Side-chain requirements of a nanobody directed at a Bacteroidota plasmid stabilization protein

A tryptophan on a β-strand is the most distinctive residue of the site considered here, on a plasmid stabilization system protein from Bacteroidota. Beside it lie helices that present both hydrophobic and acidic side chains.

The target sequence is: MTKKIIWSPDAESDFATILEYLELKWGNRITSRFINKVDDSIELILEDPKIFPLINEEMQIRKSVITKQNTLFYRENEDKIEIVRLFDTRQDPKKLIFEKKE

The starting nanobody (VHH) is: EVQLVESGGGLVQPGGSLTLSCAASGSNFRFYRMAWYRQAPGKKRELVAEINMYGDTDYMDSVKGRFTISRDNAKNSVYLQMNSLRAEDTAVYYCAAALTGTSRGSFDHWGQGTLVTVSS

Co-folded model of the target and the binder:
Amino acid sequence: MTKKIIWSPDAESDFATILEYLELKWGNRITSRFINKVDDSIELILEDPKIFPLINEEMQIRKSVITKQNTLFYRENEDKIEIVRLFDTRQDPKKLIFEKKE
Amino acid sequence: EVQLVESGGGLVQPGGSLTLSCAASGSNFRFYRMAWYRQAPGKKRELVAEINMYGDTDYMDSVKGRFTISRDNAKNSVYLQMNSLRAEDTAVYYCAAALTGTSRGSFDHWGQGTLVTVSS
């Protein structure tokens, strides 16, 4: 049974911001390559949701390094995989905030 | 976040033409996959046409050659040109969107729909 992928509003905004930056600075080829890397990571997560390390036990957040600069953060629920952030690690780490479920 | 508003629906005779428009909010429109779906009374919602961020299109078989999906990234808009309309094209037409790479063929953002009625 394949779980559903859900992108939080924050994660969608994160991704769109990265795509805009990459297109402006590096062009369409680099941007498309990044999109493919994110998709590849999600494929691995769907095959095995626990494949990547748990970094926050309380919130059940796991991380998948996409590039040296960008890390995808997700959690598994009963019937879905929630993409919670896609963070540019060159930013201030204090900006990495996860929304609590409760 | 993306918000979608459809327009252009109405009553048209068989063989006629109609252009649907979908205006999207947001500055990142060019990275979205866009689609038109339709739902006739008592039927399941079905994919009519899809256009990706590169402009590649795909159509359901029954509309090929009659309908054309296009996009204008400068206007944050997607269009469905419908020609040679038939009674079976009568449905509520929905604009749908997903940021490229975030969904596995499905769509996360939907408009309210615009009614197309093809009747004599």

All structures and mutational effects come from computation, not from experiment. Both chains are numbered sequentially, without an antibody numbering scheme. Each mutant is built on and compared with the incumbent, the best design so far, which is initially the starting nanobody.

(1) Tyr54→Phe/Asp56→Asn/Thr102→Ser is predicted to bind worse. In the incumbent's CDR2, Tyr54 hydrogen-bonds to target Ser32 and Asp56 has no persistent partner. In CDR3, Thr102 lies against target Trp7 and Phe15, with a backbone hydrogen bond to the tryptophan. The mutant cannot be placed reliably, so its contacts offer no explanation.

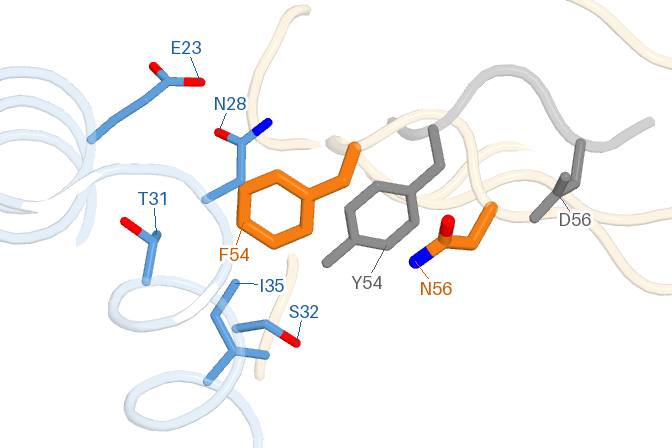
Tyr54→Phe and Asp56→Asn are shown with target Glu23, Asn28, Thr31, Ser32 and Ile35, with old side chains gray, new ones orange and target residues blue. Only one of the repeated predictions is pictured each time, with dashes for its possible hydrogen bonds; the text counts only contacts that most of the models share.

(2) With Leu99→Glu in CDR3, the modelled interface deteriorates sharply. The leucine rests against target Glu12, Phe15 and Ala16. No dependable pose emerges for the mutant, but a carboxylate here would probably be repelled by Glu12 and poorly solvated beside Phe15.

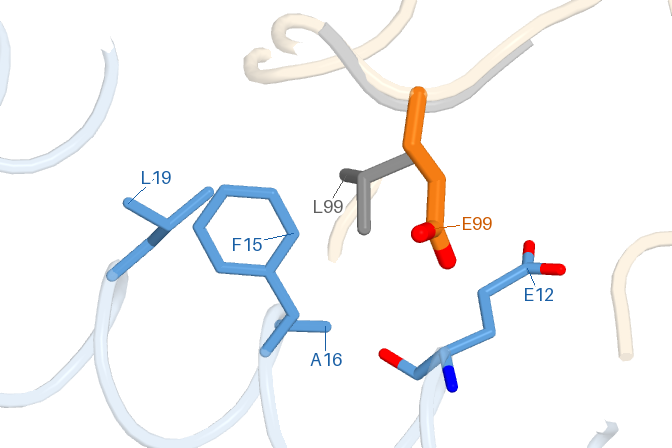
Leu99→Glu is overlaid on the incumbent's pose beside target Glu12, Phe15, Ala16 and Leu19.

(3) Thr102→Ser alone is predicted to be deleterious. Serine keeps the hydroxyl but lacks the methyl group, which may support packing against target Trp7 and Phe15 in this incumbent. The mutant's own placement is uncertain.

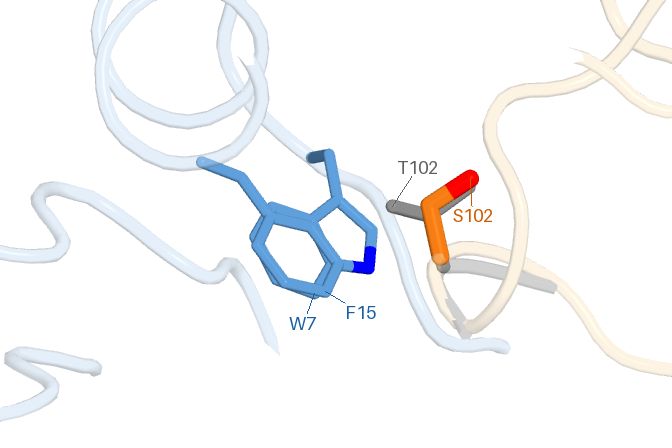
Thr102→Ser is shown with target Trp7 and Phe15.

(4) The mutant Arg30→Asn/Gly101→Phe/Thr102→Ile is predicted to bind worse. Arg30 of CDR1 forms a salt bridge with target Glu23, while Gly101 of CDR3 just grazes target Trp7, Phe15, Ile35 and Ile42. Lost charge or a crowded CDR3 could be responsible, but the mutations are not separated and the new contacts are unresolved.

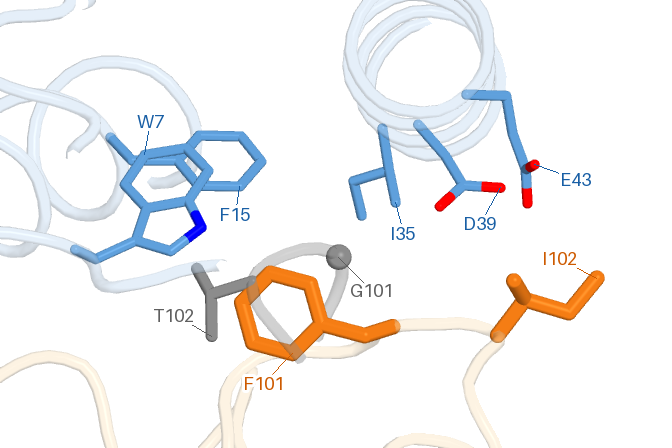
Thr102→Ile and Gly101→Phe are overlaid on the incumbent's pose near target Trp7, Phe15, Ile35, Asp39 and Glu43.

(5) Phe31→Asn in CDR1 is predicted to be strongly deleterious. The ring lies across target Leu19, Glu20 and Glu23. A small polar amide presumably cannot cover the leucine and the glutamate methylenes as well, and the mutant finds no convincing binding mode.

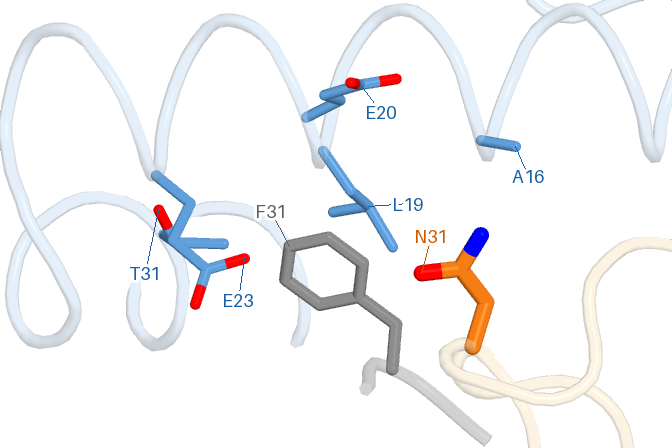
Phe31→Asn is shown with target Ala16, Leu19, Glu20, Glu23 and Thr31.

(6) Under Ser27→Pro/Met53→Asp/Thr100→Ser, the modelled interface deteriorates greatly. Ser27 of CDR1 has no stable contact, but Met53 of CDR2 brushes target Ile35 and Thr100 of CDR3 packs against it. More polar surroundings may suit that isoleucine poorly, although the pose is undetermined and the proline could also contribute.

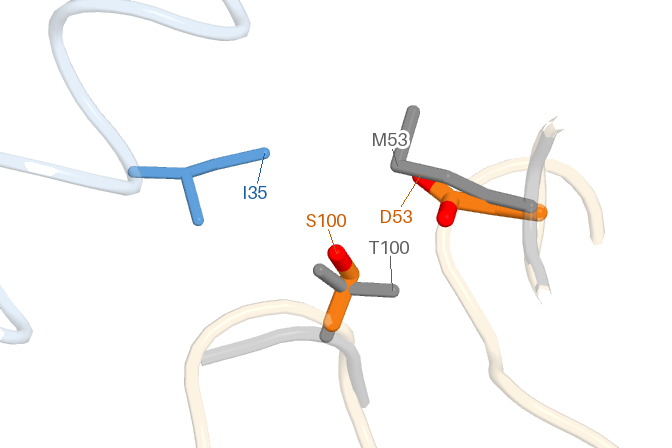
Thr100→Ser and Met53→Asp are superimposed on the incumbent's pose at target Ile35.

(7) Arg30→Lys/Phe31→His/Gly101→Pro is predicted to bind worse. It shortens the cation facing target Glu23, puts a more polar ring in place of the one on target Leu19, and stiffens CDR3. Any of these could matter, and no trustworthy pose distinguishes them.

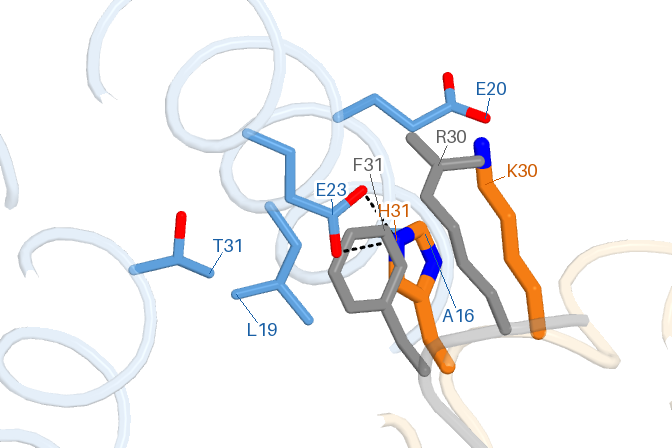
Phe31→His and Arg30→Lys are shown with target Ala16, Leu19, Glu20, Glu23 and Thr31.

(8) With Tyr54→Phe alone, the modelled interface improves greatly, and this mutant becomes the incumbent. The hydrogen bond to target Ser32 gives way to packing against target Asn28, Thr31, Ser32 and Ile35, suggesting that the ring fits this helix better without its hydroxyl. Elsewhere, binder Leu99 reaches target Trp7 and binder Thr100 reaches target Phe15. Binder Phe31 leaves target Glu23 and takes over target Ala16 from binder Asn28 and Leu99. The companion mutations in mutant 1 evidently mask this benefit.

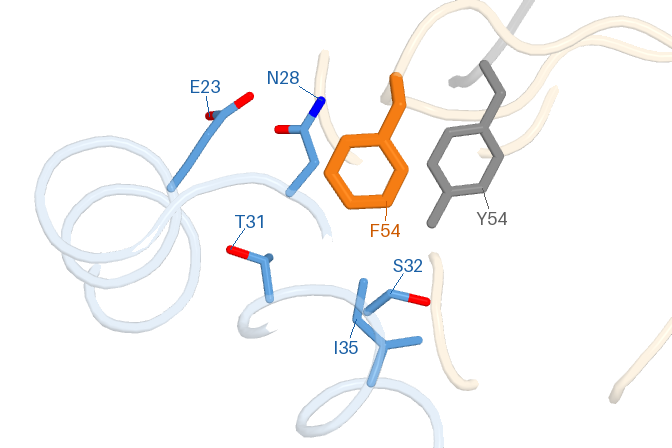
Tyr54→Phe is shown with target Glu23, Asn28, Thr31, Ser32 and Ile35.

(9) Asn28→Arg/Thr57→Ala/Thr102→Ser is predicted to bind far worse. In CDR1, Asn28 hydrogen-bonds to target Glu12, whereas the arginine turns to target Ala16 and Thr17. Binder Thr102, which in this incumbent touches target Ile5 and hydrogen-bonds to Trp7, becomes a serine with only marginal contacts. Position 57 in CDR2 stays unengaged. The whole pose shifts, so no single mutation can be blamed.

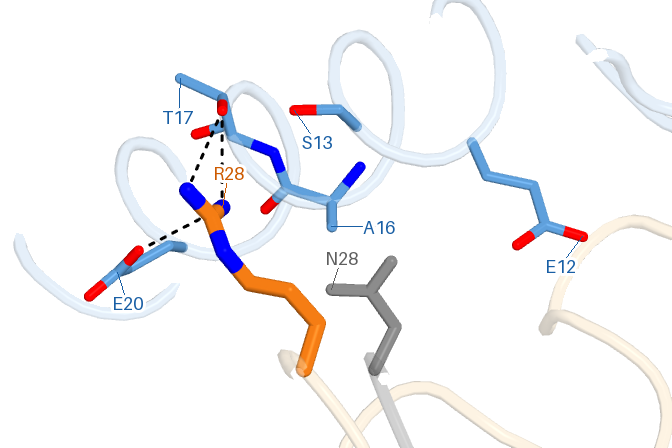
Asn28→Arg is shown with target Glu12, Ser13, Ala16, Thr17 and Glu20.

(10) The combination Arg30→Tyr/Tyr32→Arg/Arg104→Ser is predicted to be highly deleterious. In CDR1, position 30 trades its salt bridge to target Glu23 for a hydrogen bond and packing, while position 32 makes the opposite trade at target Glu12. In CDR3, Arg104 pairs with target Asp39, Asp40 and Glu43, whereas serine merely skims target Ile5. Abandoning this acidic cluster plausibly contributes.

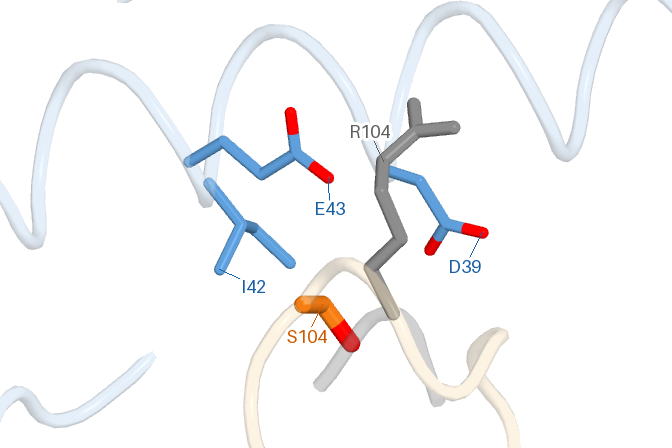
Arg104→Ser is shown near target Asp39, Ile42 and Glu43, with the incumbent laid onto the mutant's pose.

(11) Arg30→Gln is predicted to bind much worse. The salt bridge to target Glu23 disappears, and glutamine finds no lasting partner. Other contacts rearrange, with binder Phe54 losing target Ile35 and binder Thr102 regaining target Phe15. Since glutamine is also long and polar, the missing charge is the likeliest cause.

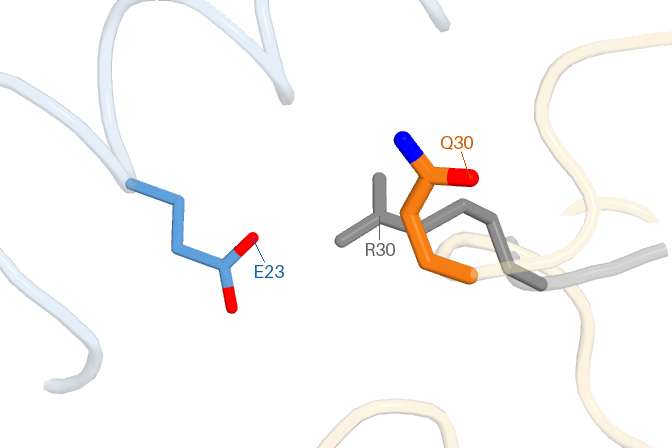
Arg30→Gln is shown with target Glu23.

(12) With Phe54→Leu/Asp56→Thr/Ala98→Gly, the modelled interface deteriorates severely. Of the residues replaced, only Phe54 steadily engages the target. Losing its flat ring may be costly, but glycine could also loosen the base of CDR3, and the mutant's orientation is too uncertain to decide.

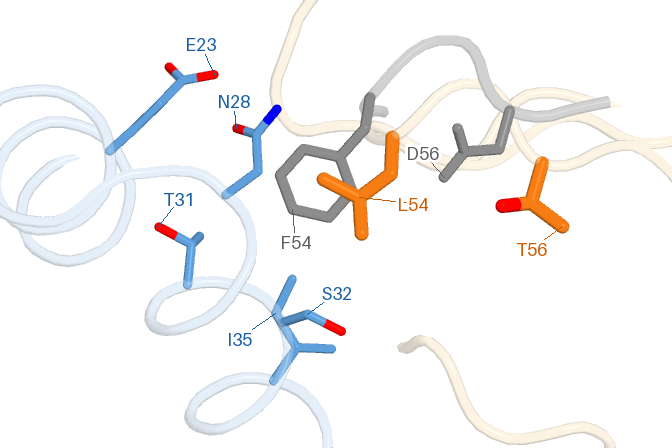
Phe54→Leu and Asp56→Thr are shown with target Glu23, Asn28, Thr31, Ser32 and Ile35.

(13) Phe54→Leu/Leu99→Trp/Arg104→Lys is predicted to be strongly deleterious. Binder Leu54 keeps target Asn28, Thr31 and Ser32 but loses Ile35, which binder Met53 now contacts. Binder Trp99 retains the leucine's partners, while Lys104 forms none of the arginine's salt bridges. Hydrogen bonds to target Glu12 and Trp7 also vanish. Lysine may be unable to span the acids as a guanidinium group does, though its effect is not isolated.

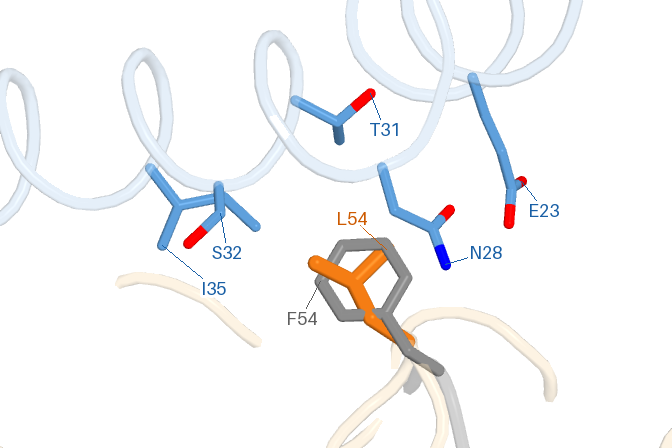
Phe54→Leu is shown with target Glu23, Asn28, Thr31, Ser32 and Ile35.

(14) Asn52→Asp in CDR2 is predicted to be essentially neutral, and the incumbent stands. Neither side chain holds a contact with the target, which probably explains why the added charge is tolerated.

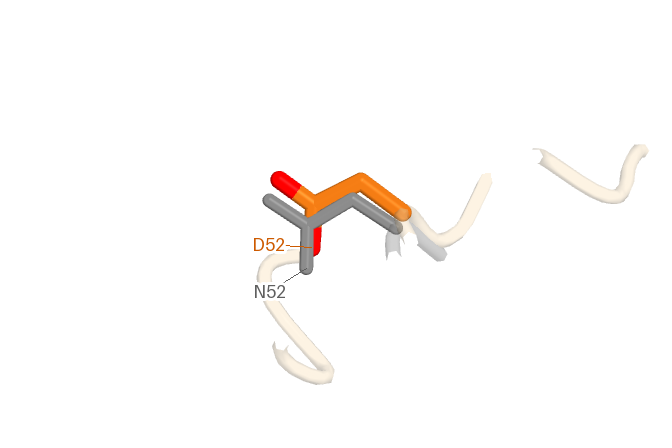
Asn52→Asp is shown with no target residue near enough to draw.

(15) The Arg104→Tyr mutant is predicted to bind far worse. Tyrosine lies against target Ile5, Asp39 and Ile42 but forfeits the salt bridges to Asp39, Asp40 and Glu43. Binder Leu99 also loses its packing on target Trp7, and binder Thr102 its hydrogen bond there. Aromatic packing appears to be a poor substitute for charge pairing at this position.

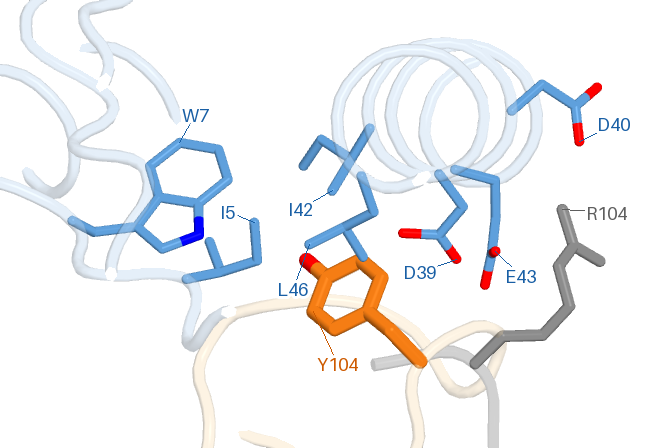
Arg104→Tyr is shown with target Ile5, Trp7, Asp39, Asp40, Ile42, Glu43 and Leu46.

(16) With Thr102→Ser/Ser103→Gly/Ser106→Asn, all in CDR3, the modelled interface improves, and the mutant becomes the incumbent. Binder Ser102 gives up target Ile5 but keeps the hydrogen bond to Trp7, and the backbones of Ser102 and Gly103 both bond to target Asp39. Binder Asn106 only brushes target Ile5, where serine had no steady partner. Binder Arg104 adds hydrogen bonds to target Asn36 and Glu43, and binder Asp108 settles against target Lys4. Glycine may let the loop approach the helix, accommodating a serine that is unfavorable alone in mutant 3, but the gain can be assigned only to the set.

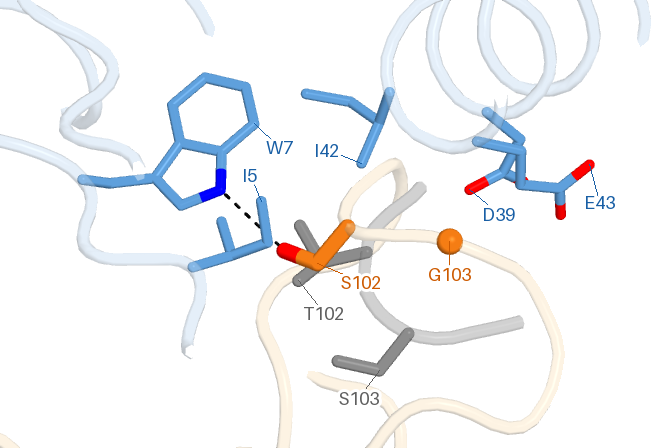
Thr102→Ser and Ser103→Gly are shown with target Ile5, Trp7, Asp39, Ile42 and Glu43.

The best design overall is mutant 16, which carries Tyr54→Phe/Thr102→Ser/Ser103→Gly/Ser106→Asn and is predicted to bind far better than the starting nanobody.

Its sequence is: EVQLVESGGGLVQPGGSLTLSCAASGSNFRFYRMAWYRQAPGKKRELVAEINMFGDTDYMDSVKGRFTISRDNAKNSVYLQMNSLRAEDTAVYYCAAALTGSGRGNFDHWGQGTLVTVSS

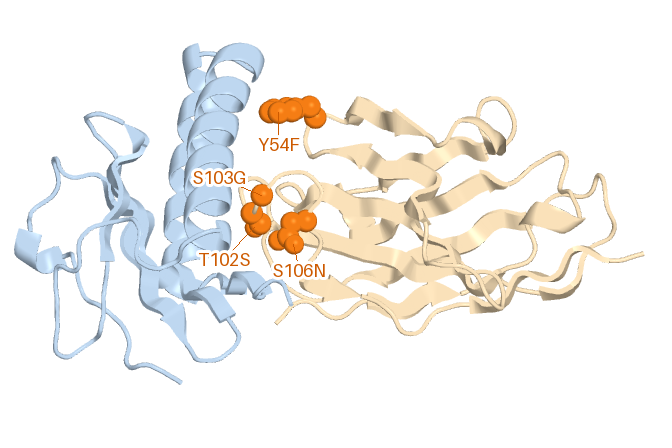
The final complex is shown with the target pale blue, the binder pale orange and the side chains that differ from the start as orange spheres.

The predictions favor a binder with a hydrophobic center flanked by arginines. Binder Phe31 covers target Leu19, binder Phe54 lies along the helix from target Asn28 to Ile35, and binder Leu99 and Thr100 together meet target Trp7, Phe15 and Ile35. Arginine is preferred at binder position 30, facing target Glu23, and at 104, facing target Asp39, Asp40 and Glu43. The best model also keeps hydrogen bonds from binder Asn28 and Tyr32 to target Glu12, and has small residues at 102 and 103 whose backbones reach target Asp39, an arrangement supported only in combination. The predictions argue against neutralizing either arginine, or giving the binder an acid at 99, a small polar residue at 31 or a ring hydroxyl at 54.